The site on this thioesterase, from Acidimicrobiia, poses a problem of mixed chemistry. A helix bearing exposed aspartates lies beside strands rich in aromatic and aliphatic side chains, with basic residues at the margins. A binder has to cover the greasy surface without stranding the charges around it.

Target sequence: MSNSPLAVYRASVLESWIDYNGHMNEGYYAVAFGDATDAYLIHAGFDDRYRIDIGGTFYTVETHIRYLRELQLGDPLLFRTTVLGVDAKKLHLFHSMVHETAGFEAATQEAFLLHVDMGVAKVTPMADDLLGSMESDRDAHSHHWPEGAGNSIRSLRSSQ

Starting design, a 91-residue minibinder: SELLRLYFRFQREFQHNLFQAFLQFLYQNPDSDDSSGLSASEFKKLAGSGNRQDLYEAIFDHPLFQEFYKEGFKQFEKDFEKFKEKRRKKQ

Co-folded model of the target and the binder:
């Protein structure tokens, strides 16, 4: 059983992400973190069947990004994801974007998501197996939060 | 899969635009809303508080927003199907 943040997403800095000064544009950090969130959701069990058969989705209601070091074309990125909290309707994540070969942390994102039924546009409980998967990750991470995690967004009230 | 991740990107943009459109409509038409949801002034106060979780929960509980969502989601799905068809034809 692993207590480490999950490494569910990798990318390389793309040419389309580079601005005219030769560095990764601020807005594409948010795009890449969104991709990391999607990768975590898929890892936890949120796939095409869930979307189509259950009709649920996740909506990001709050993010906080820290930009720590500049990135350049082709830089290899590893995203490490910590589940800070989850309940039946809500998910609180922390992502660390790491330059995989140089080993430095380039940026972080704290994110808060609501589970929503797409058919009626209401905040709803997620399916039990998805919730169980996320609770398992939350429990595995609970004593090993990265520095700065949980400092930007109001925490869930959790009995765990 | 790549298609599911593209769907998520389109969905995030749709959701953002829908919330902005709803709040803009409510702010521009404060007296036209006869629902049981929060009023335009209550939303302005909540938005100014910085409490994003409470704000978005209140939006999802608003009957007028639910009407906006139904229409917007139908259009979003049509647009994504057109995108899939256009991408398929270019292959």

All structures and binding outcomes here were computed, and none was measured in an assay. Each step changed the binder and was compared with the working design, the best up to that point.

## Step 1: Positions 51 and 53

With Asn51Leu/Gln53Val, the binder was predicted to grip the target less well. Asn51 had only grazed the target's Arg154, but Gln53 had hydrogen-bonded to that residue's backbone and rested against the target's Phe112. Valine's side chain cannot make such a bond, a plausible cost, although the variant could not be placed reliably.

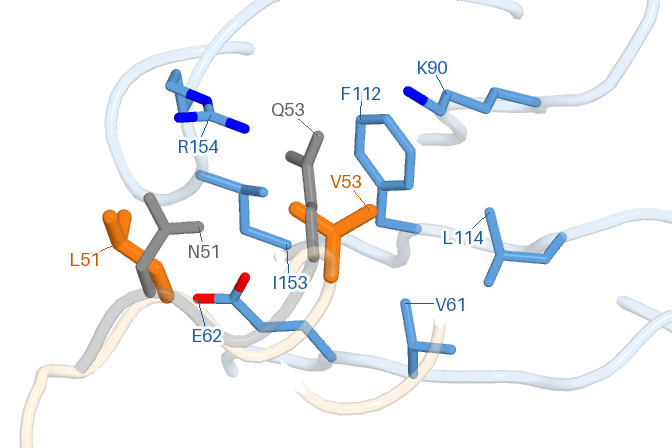
Asn51Leu/Gln53Val near the target's Phe112 and Arg154, with old side chains gray, new ones orange and target residues blue. Only one of the repeated predictions is pictured each time, with dashes for its possible hydrogen bonds; some don't hold up in repeat predictions, and the text doesn't count them.

## Step 2: Positions 4 and 56

Following Leu4Pro/Tyr56Lys, predicted binding fell sharply, and no dependable pose emerged. Leu4 had lain against the target's Ile42 and Asp47, and Tyr56 against its Tyr59 and Val61. Proline could have disturbed helix 1, while lysine brought charge to a hydrophobic patch; either might have been responsible.

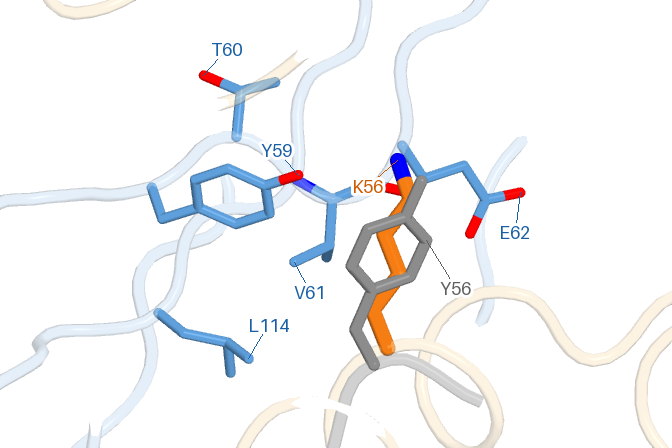
Tyr56Lys beside the target's Tyr59 and Val61.

## Step 3: Positions 16 and 54

The binder carrying His16Val/Asp54Trp fell far short of the working design in predicted binding. His16 had no steady partner, whereas Asp54 had formed a salt bridge with the target's Arg154. Replacing that carboxylate with a bulky indole was the likelier problem, but the variant's placement was too uncertain to tell.

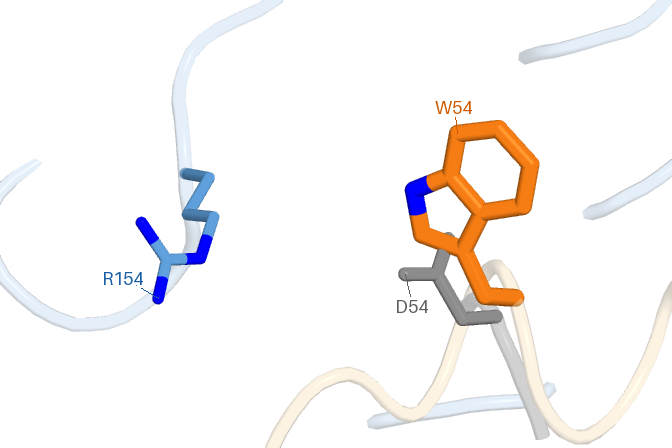
Asp54Trp beside the target's Arg154.

## Step 4: Positions 12 and 66

With Arg12Asn/Gln66Met, the modelled grip was much weaker. Arg12 had lain over the target's Gly34 and paired with both Asp35 and Asp38, while Gln66 had only skimmed the interface. No convincing complex resulted, but short, neutral asparagine would be a poor substitute between those carboxylates.

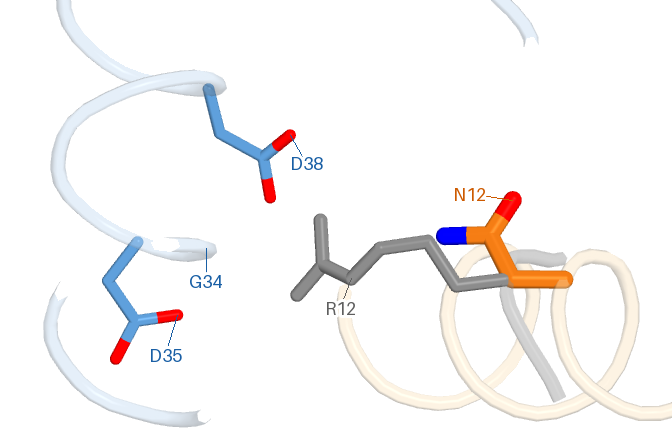
Arg12Asn with the target's Gly34, Asp35 and Asp38.

## Step 5: Positions 8 and 9

Following Phe8His/Arg9Glu, predicted binding was reduced and the pose became uncertain. Phe8 had nestled against the target's Asp38, Ile42 and Phe46, and Arg9 had paired with its Asp35. Histidine made the first position more polar, and glutamate probably turned attraction into repulsion at the second.

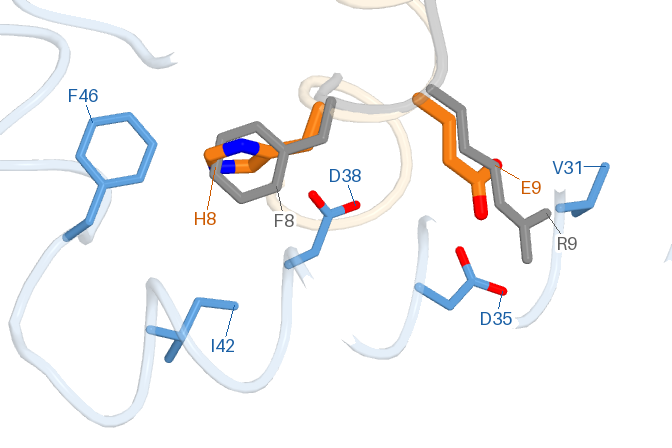
Phe8His/Arg9Glu laid onto the earlier design's pose, near the target's Asp35, Ile42 and Phe46.

## Step 6: Positions 57 and 73

The Glu57Arg/Phe73Pro variant was predicted to bind far less well than the working design, and had no trustworthy pose. Glu57 had formed a salt bridge with the target's Lys90, and Phe73 had covered its Met118. Like charges facing each other and a proline in helix 4 were both plausible liabilities.

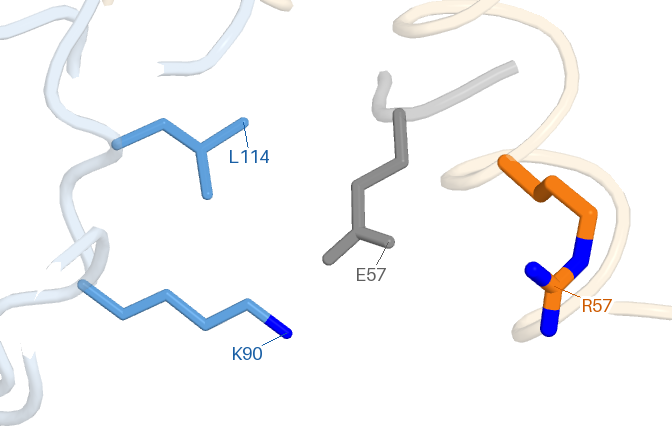
Glu57Arg laid onto the earlier design's pose, near the target's Lys90 and Leu114.

## Step 7: Position 7

With Tyr7Glu alone, the computed grip weakened. The tyrosine had packed against the target's Arg51. Glutamate might seem a natural partner for arginine, but no reliable pose supported that pairing, suggesting that the ring's broad surface was worth more than a complementary charge.

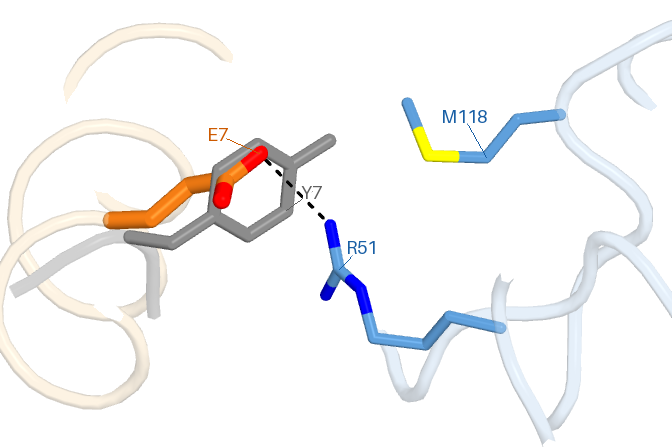
Tyr7Glu near the target's Arg51 and Met118.

## Step 8: Position 9

Following Arg9Tyr, predicted binding dropped steeply. The binder could no longer be placed with confidence, and tyrosine could not reproduce the salt bridge to the target's Asp35. Since nothing else was changed, this argued for a positive charge here.

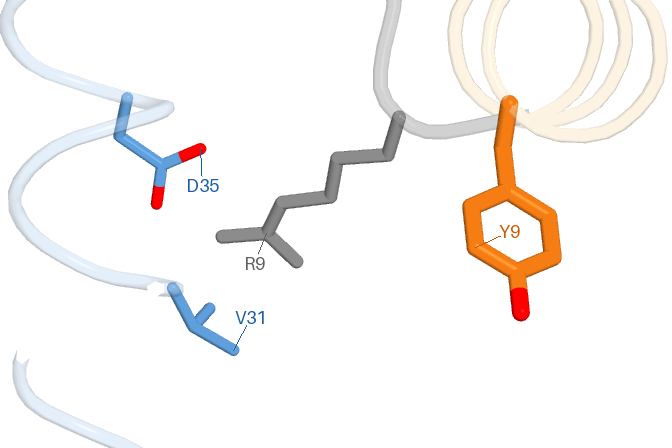
Arg9Tyr beside the target's Val31 and Asp35.

## Step 9: Position 52

The binder carrying Arg52Met outperformed the working design in predicted binding and took its place. Methionine lay against the target's Glu62 just as arginine had; the arginine had made no salt bridge there, so its charge was apparently dispensable. Farther away, Leu4 gained contact with the target's Phe46, and Phe8 with its Leu41, hinting at snugger seating of helix 1.

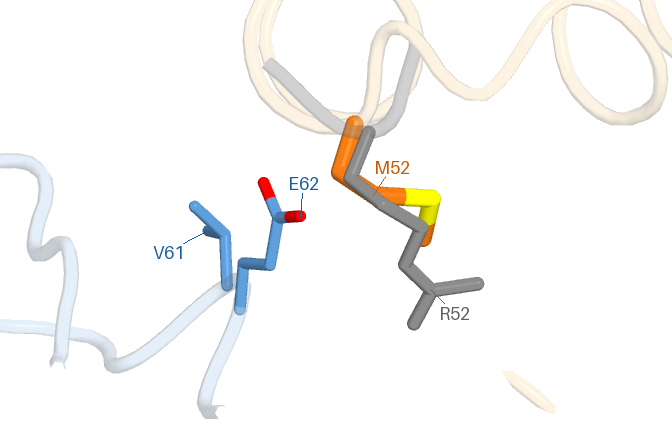
Arg52Met beside the target's Val61 and Glu62.

## Step 10: Positions 7 and 11

With Tyr7Asp/Gln11Ser, the binder was expected to hold the target far more weakly, and its position was unresolved. Tyr7 had covered the target's Arg51, and Gln11 had hydrogen-bonded to its Thr57. Both replacements were smaller, and losing the ring echoed step 7.

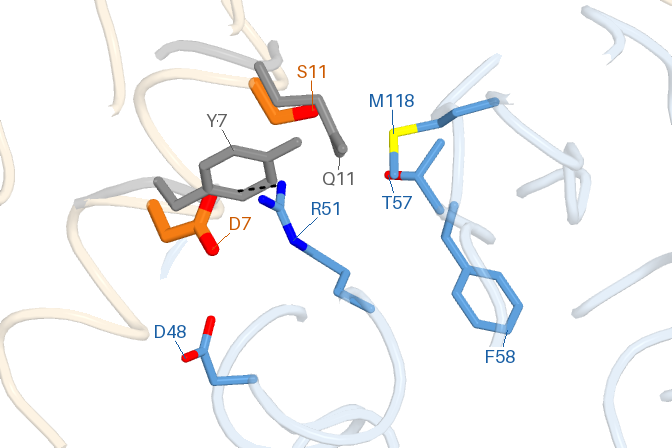
Tyr7Asp/Gln11Ser near the target's Arg51 and Thr57.

## Step 11: Positions 7 and 11 revisited

Following Tyr7Gln/Gln11Glu, modelled binding was diminished. Glu11 kept the hydrogen bond to the target's Thr57, touched Met118 and formed a salt bridge with Arg51, but Gln7 scarcely reached that arginine. The packing gained in step 9 also disappeared. The new contacts apparently did not make up for these losses.

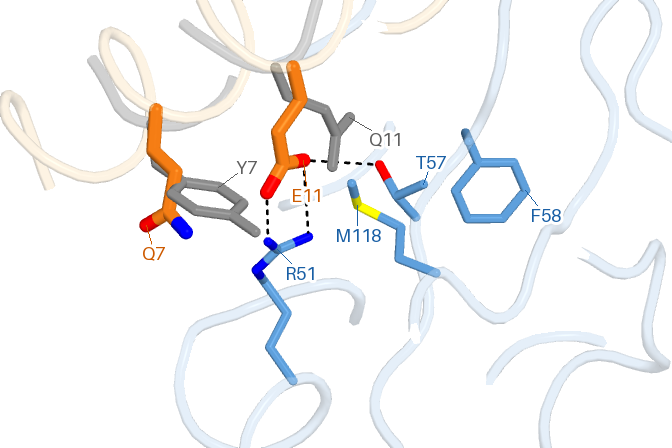
Tyr7Gln/Gln11Glu with the target's Arg51, Thr57 and Met118.

## Step 12: Positions 9 and 57

The Arg9Lys/Glu57Asp variant roughly matched the working design in predicted binding and was not kept. Lysine preserved the salt bridge to the target's Asp35, whereas the shorter aspartate only brushed its Lys90. That second bridge therefore seemed expendable, unless the two changes offset each other.

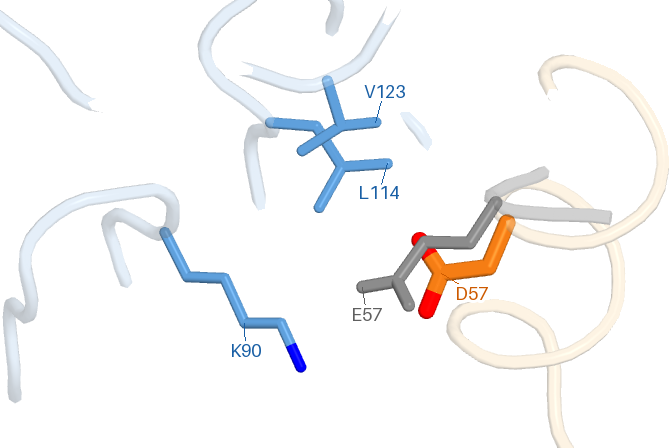
Glu57Asp near the target's Lys90, Leu114 and Val123.

## Step 13: Positions 8 and 9

With Phe8Ala/Arg9Tyr, the predicted grip was far poorer, with no credible pose. Alanine could hardly fill the space Phe8 had occupied against the target's Leu41, Ile42 and Phe46. However, Arg9Tyr had already been very costly alone, so alanine's share remained unknown.

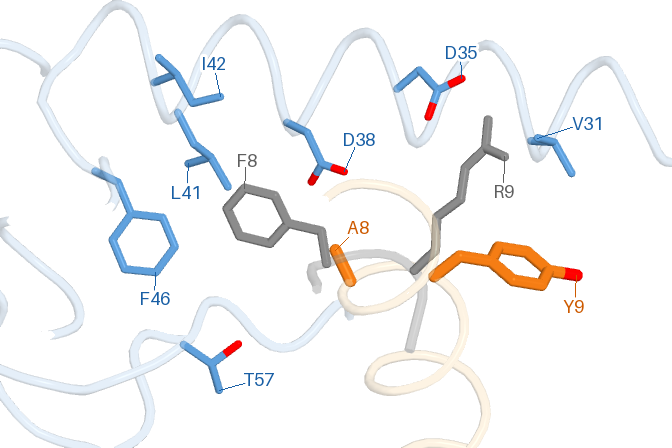
Phe8Ala/Arg9Tyr near the target's Asp35, Leu41, Ile42 and Phe46.

## Step 14: Positions 9 and 11

Following Arg9Tyr/Gln11Ser, computed binding declined. Tyr9 found no steady partner in place of the target's Asp35, while Ser11 retained the hydrogen bond to Thr57 and touched Met118. The binder's Leu4, Tyr7 and Phe14 gained contacts too, perhaps softening the loss, although the working design had also changed since step 8.

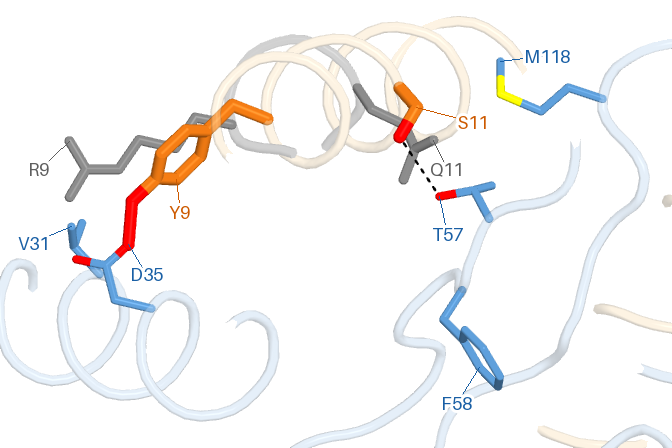
Arg9Tyr/Gln11Ser near the target's Asp35, Thr57 and Met118.

## Step 15: Positions 8 and 70

The binder carrying Phe8Leu/Lys70Arg surpassed the working design in predicted binding, and both changes were carried forward. Leucine retained contact with the target's Asp38 and Phe46 but gave up Leu41 and Ile42, and neither residue at position 70 steadily touched the target. Gln53 regained its hydrogen bond to the backbone of the target's Arg154. A compact hydrophobe may have seated better, but the contacts did not settle which change helped.

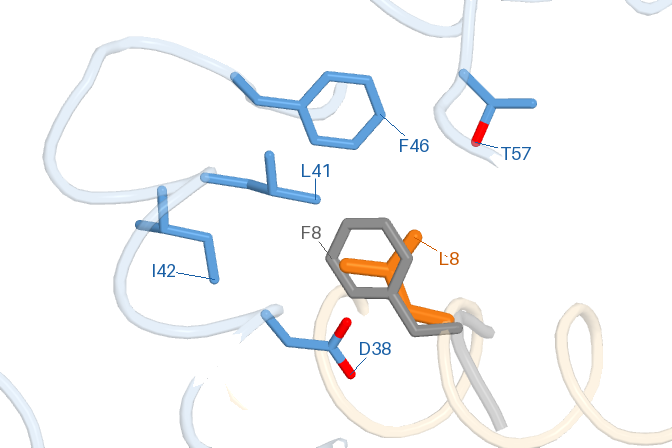
Phe8Leu among the target's Asp38, Leu41, Ile42 and Phe46.

## Step 16: Positions 8 and 56

With Leu8Tyr/Tyr56Met, the expected grip weakened greatly. Tyr8 reached further than leucine, adding the target's Ile42 and Arg51 and a hydrogen bond to the Phe46 backbone. Met56 kept its predecessor's partners, the target's Tyr59 and Val61. Yet Arg5 and Gln11 lost packing against the target's Ile42 and Thr57, respectively. The larger side chain may have nudged helix 1 aside, though the methionine could also have contributed.

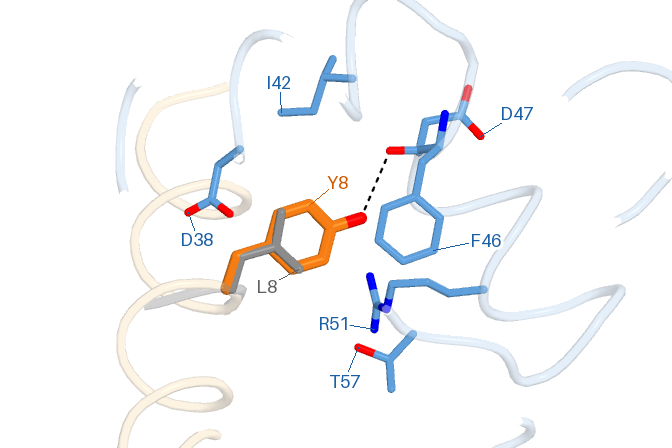
Leu8Tyr among the target's Asp38, Ile42, Phe46 and Arg51.

## Step 17: Positions 5 and 73

Following Arg5Gln/Phe73Pro, predicted binding was greatly reduced. Gln5 still lay against the target's Ile42, as arginine had, but Pro73 all but lost the Met118 contact. Phe65 newly touched the target's Ala121. As in step 6, the proline was a suspect, since it removed a ring and could distort helix 4, but it was never tested alone.

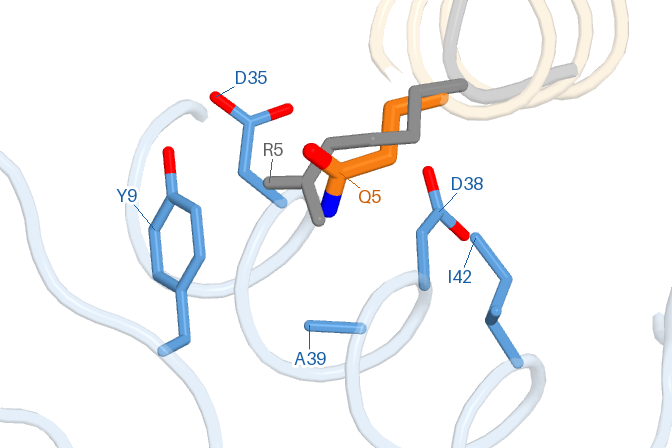
Arg5Gln near the target's Tyr9, Asp38 and Ile42.

## Step 18: Positions 19 and 66

The Phe19Met/Gln66Val variant bettered the working design in predicted binding and replaced it. Met19 took over the packing on the target's Tyr59, and Val66, like the glutamine, only skirted its Val120 and Ala121. Elsewhere, Gln15 hydrogen-bonded to the backbone of the target's Phe58, the Phe60 backbone bonded to its Lys122, and Phe65 met its Ala121, while Tyr56 left its Tyr59. This suggested a subtle reseating that could not be credited to either change alone.

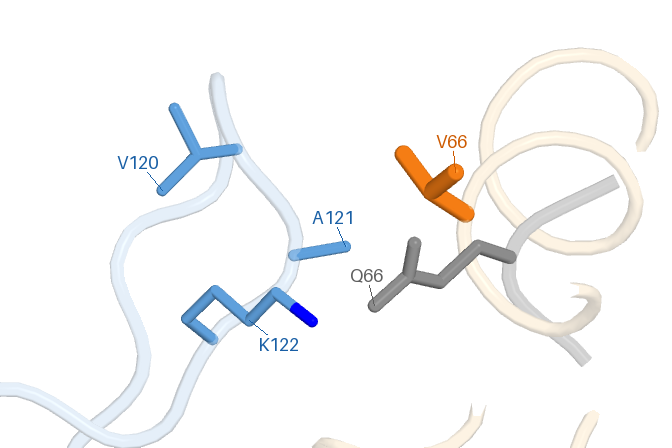
Gln66Val near the target's Val120, Ala121 and Lys122.

## What this target wants

The best design combined Phe8Leu/Phe19Met/Arg52Met/Gln66Val/Lys70Arg. It was predicted to bind far better than the start, with a confidently modelled interface.

Final design: SELLRLYLRFQREFQHNLMQAFLQFLYQNPDSDDSSGLSASEFKKLAGSGNMQDLYEAIFDHPLFVEFYREGFKQFEKDFEKFKEKRRKKQ

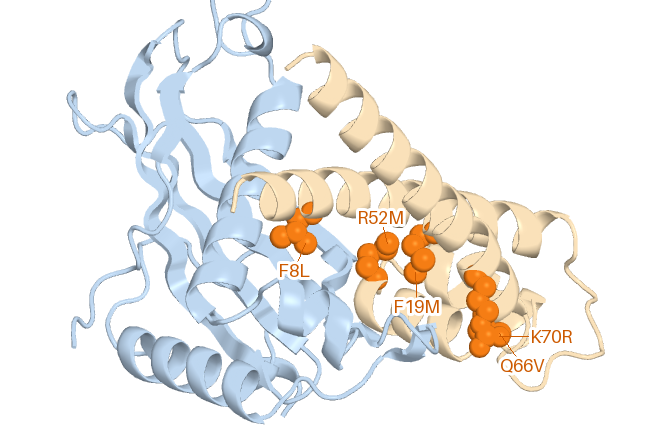
The final complex, with the target pale blue, the binder pale orange and side chains that differ from the start as orange spheres.

On binder helix 1, the predictions favor positive charge facing the target's Asp35 and Asp38: arginine at 12, and arginine or possibly lysine at 9. They favor tyrosine at 7 against the target's Arg51, leucines at 4 and 8 over its Ile42 and Phe46 patch, and hydrogen-bonding side chains at 11 and 15 toward its Thr57 and Phe58.

Across the strands, the favored arrangement is largely hydrophobic: methionines at binder positions 19 and 52, Tyr56 on the target's Val61, Phe60 among its Tyr59, Val116 and Val123, and Tyr69 and Phe73 over its Met118. Binder Gln53 supplies a hydrogen bond to the target's Arg154 backbone. Several of these preferences rest on paired changes or on contacts alone.

The predictions argue against removing the positive charges at binder positions 9 and 12 or trading the ring at 7 for a smaller polar side chain. More tentatively, they disfavor helical prolines, tyrosine at 8, and positive charge at 56 or 57.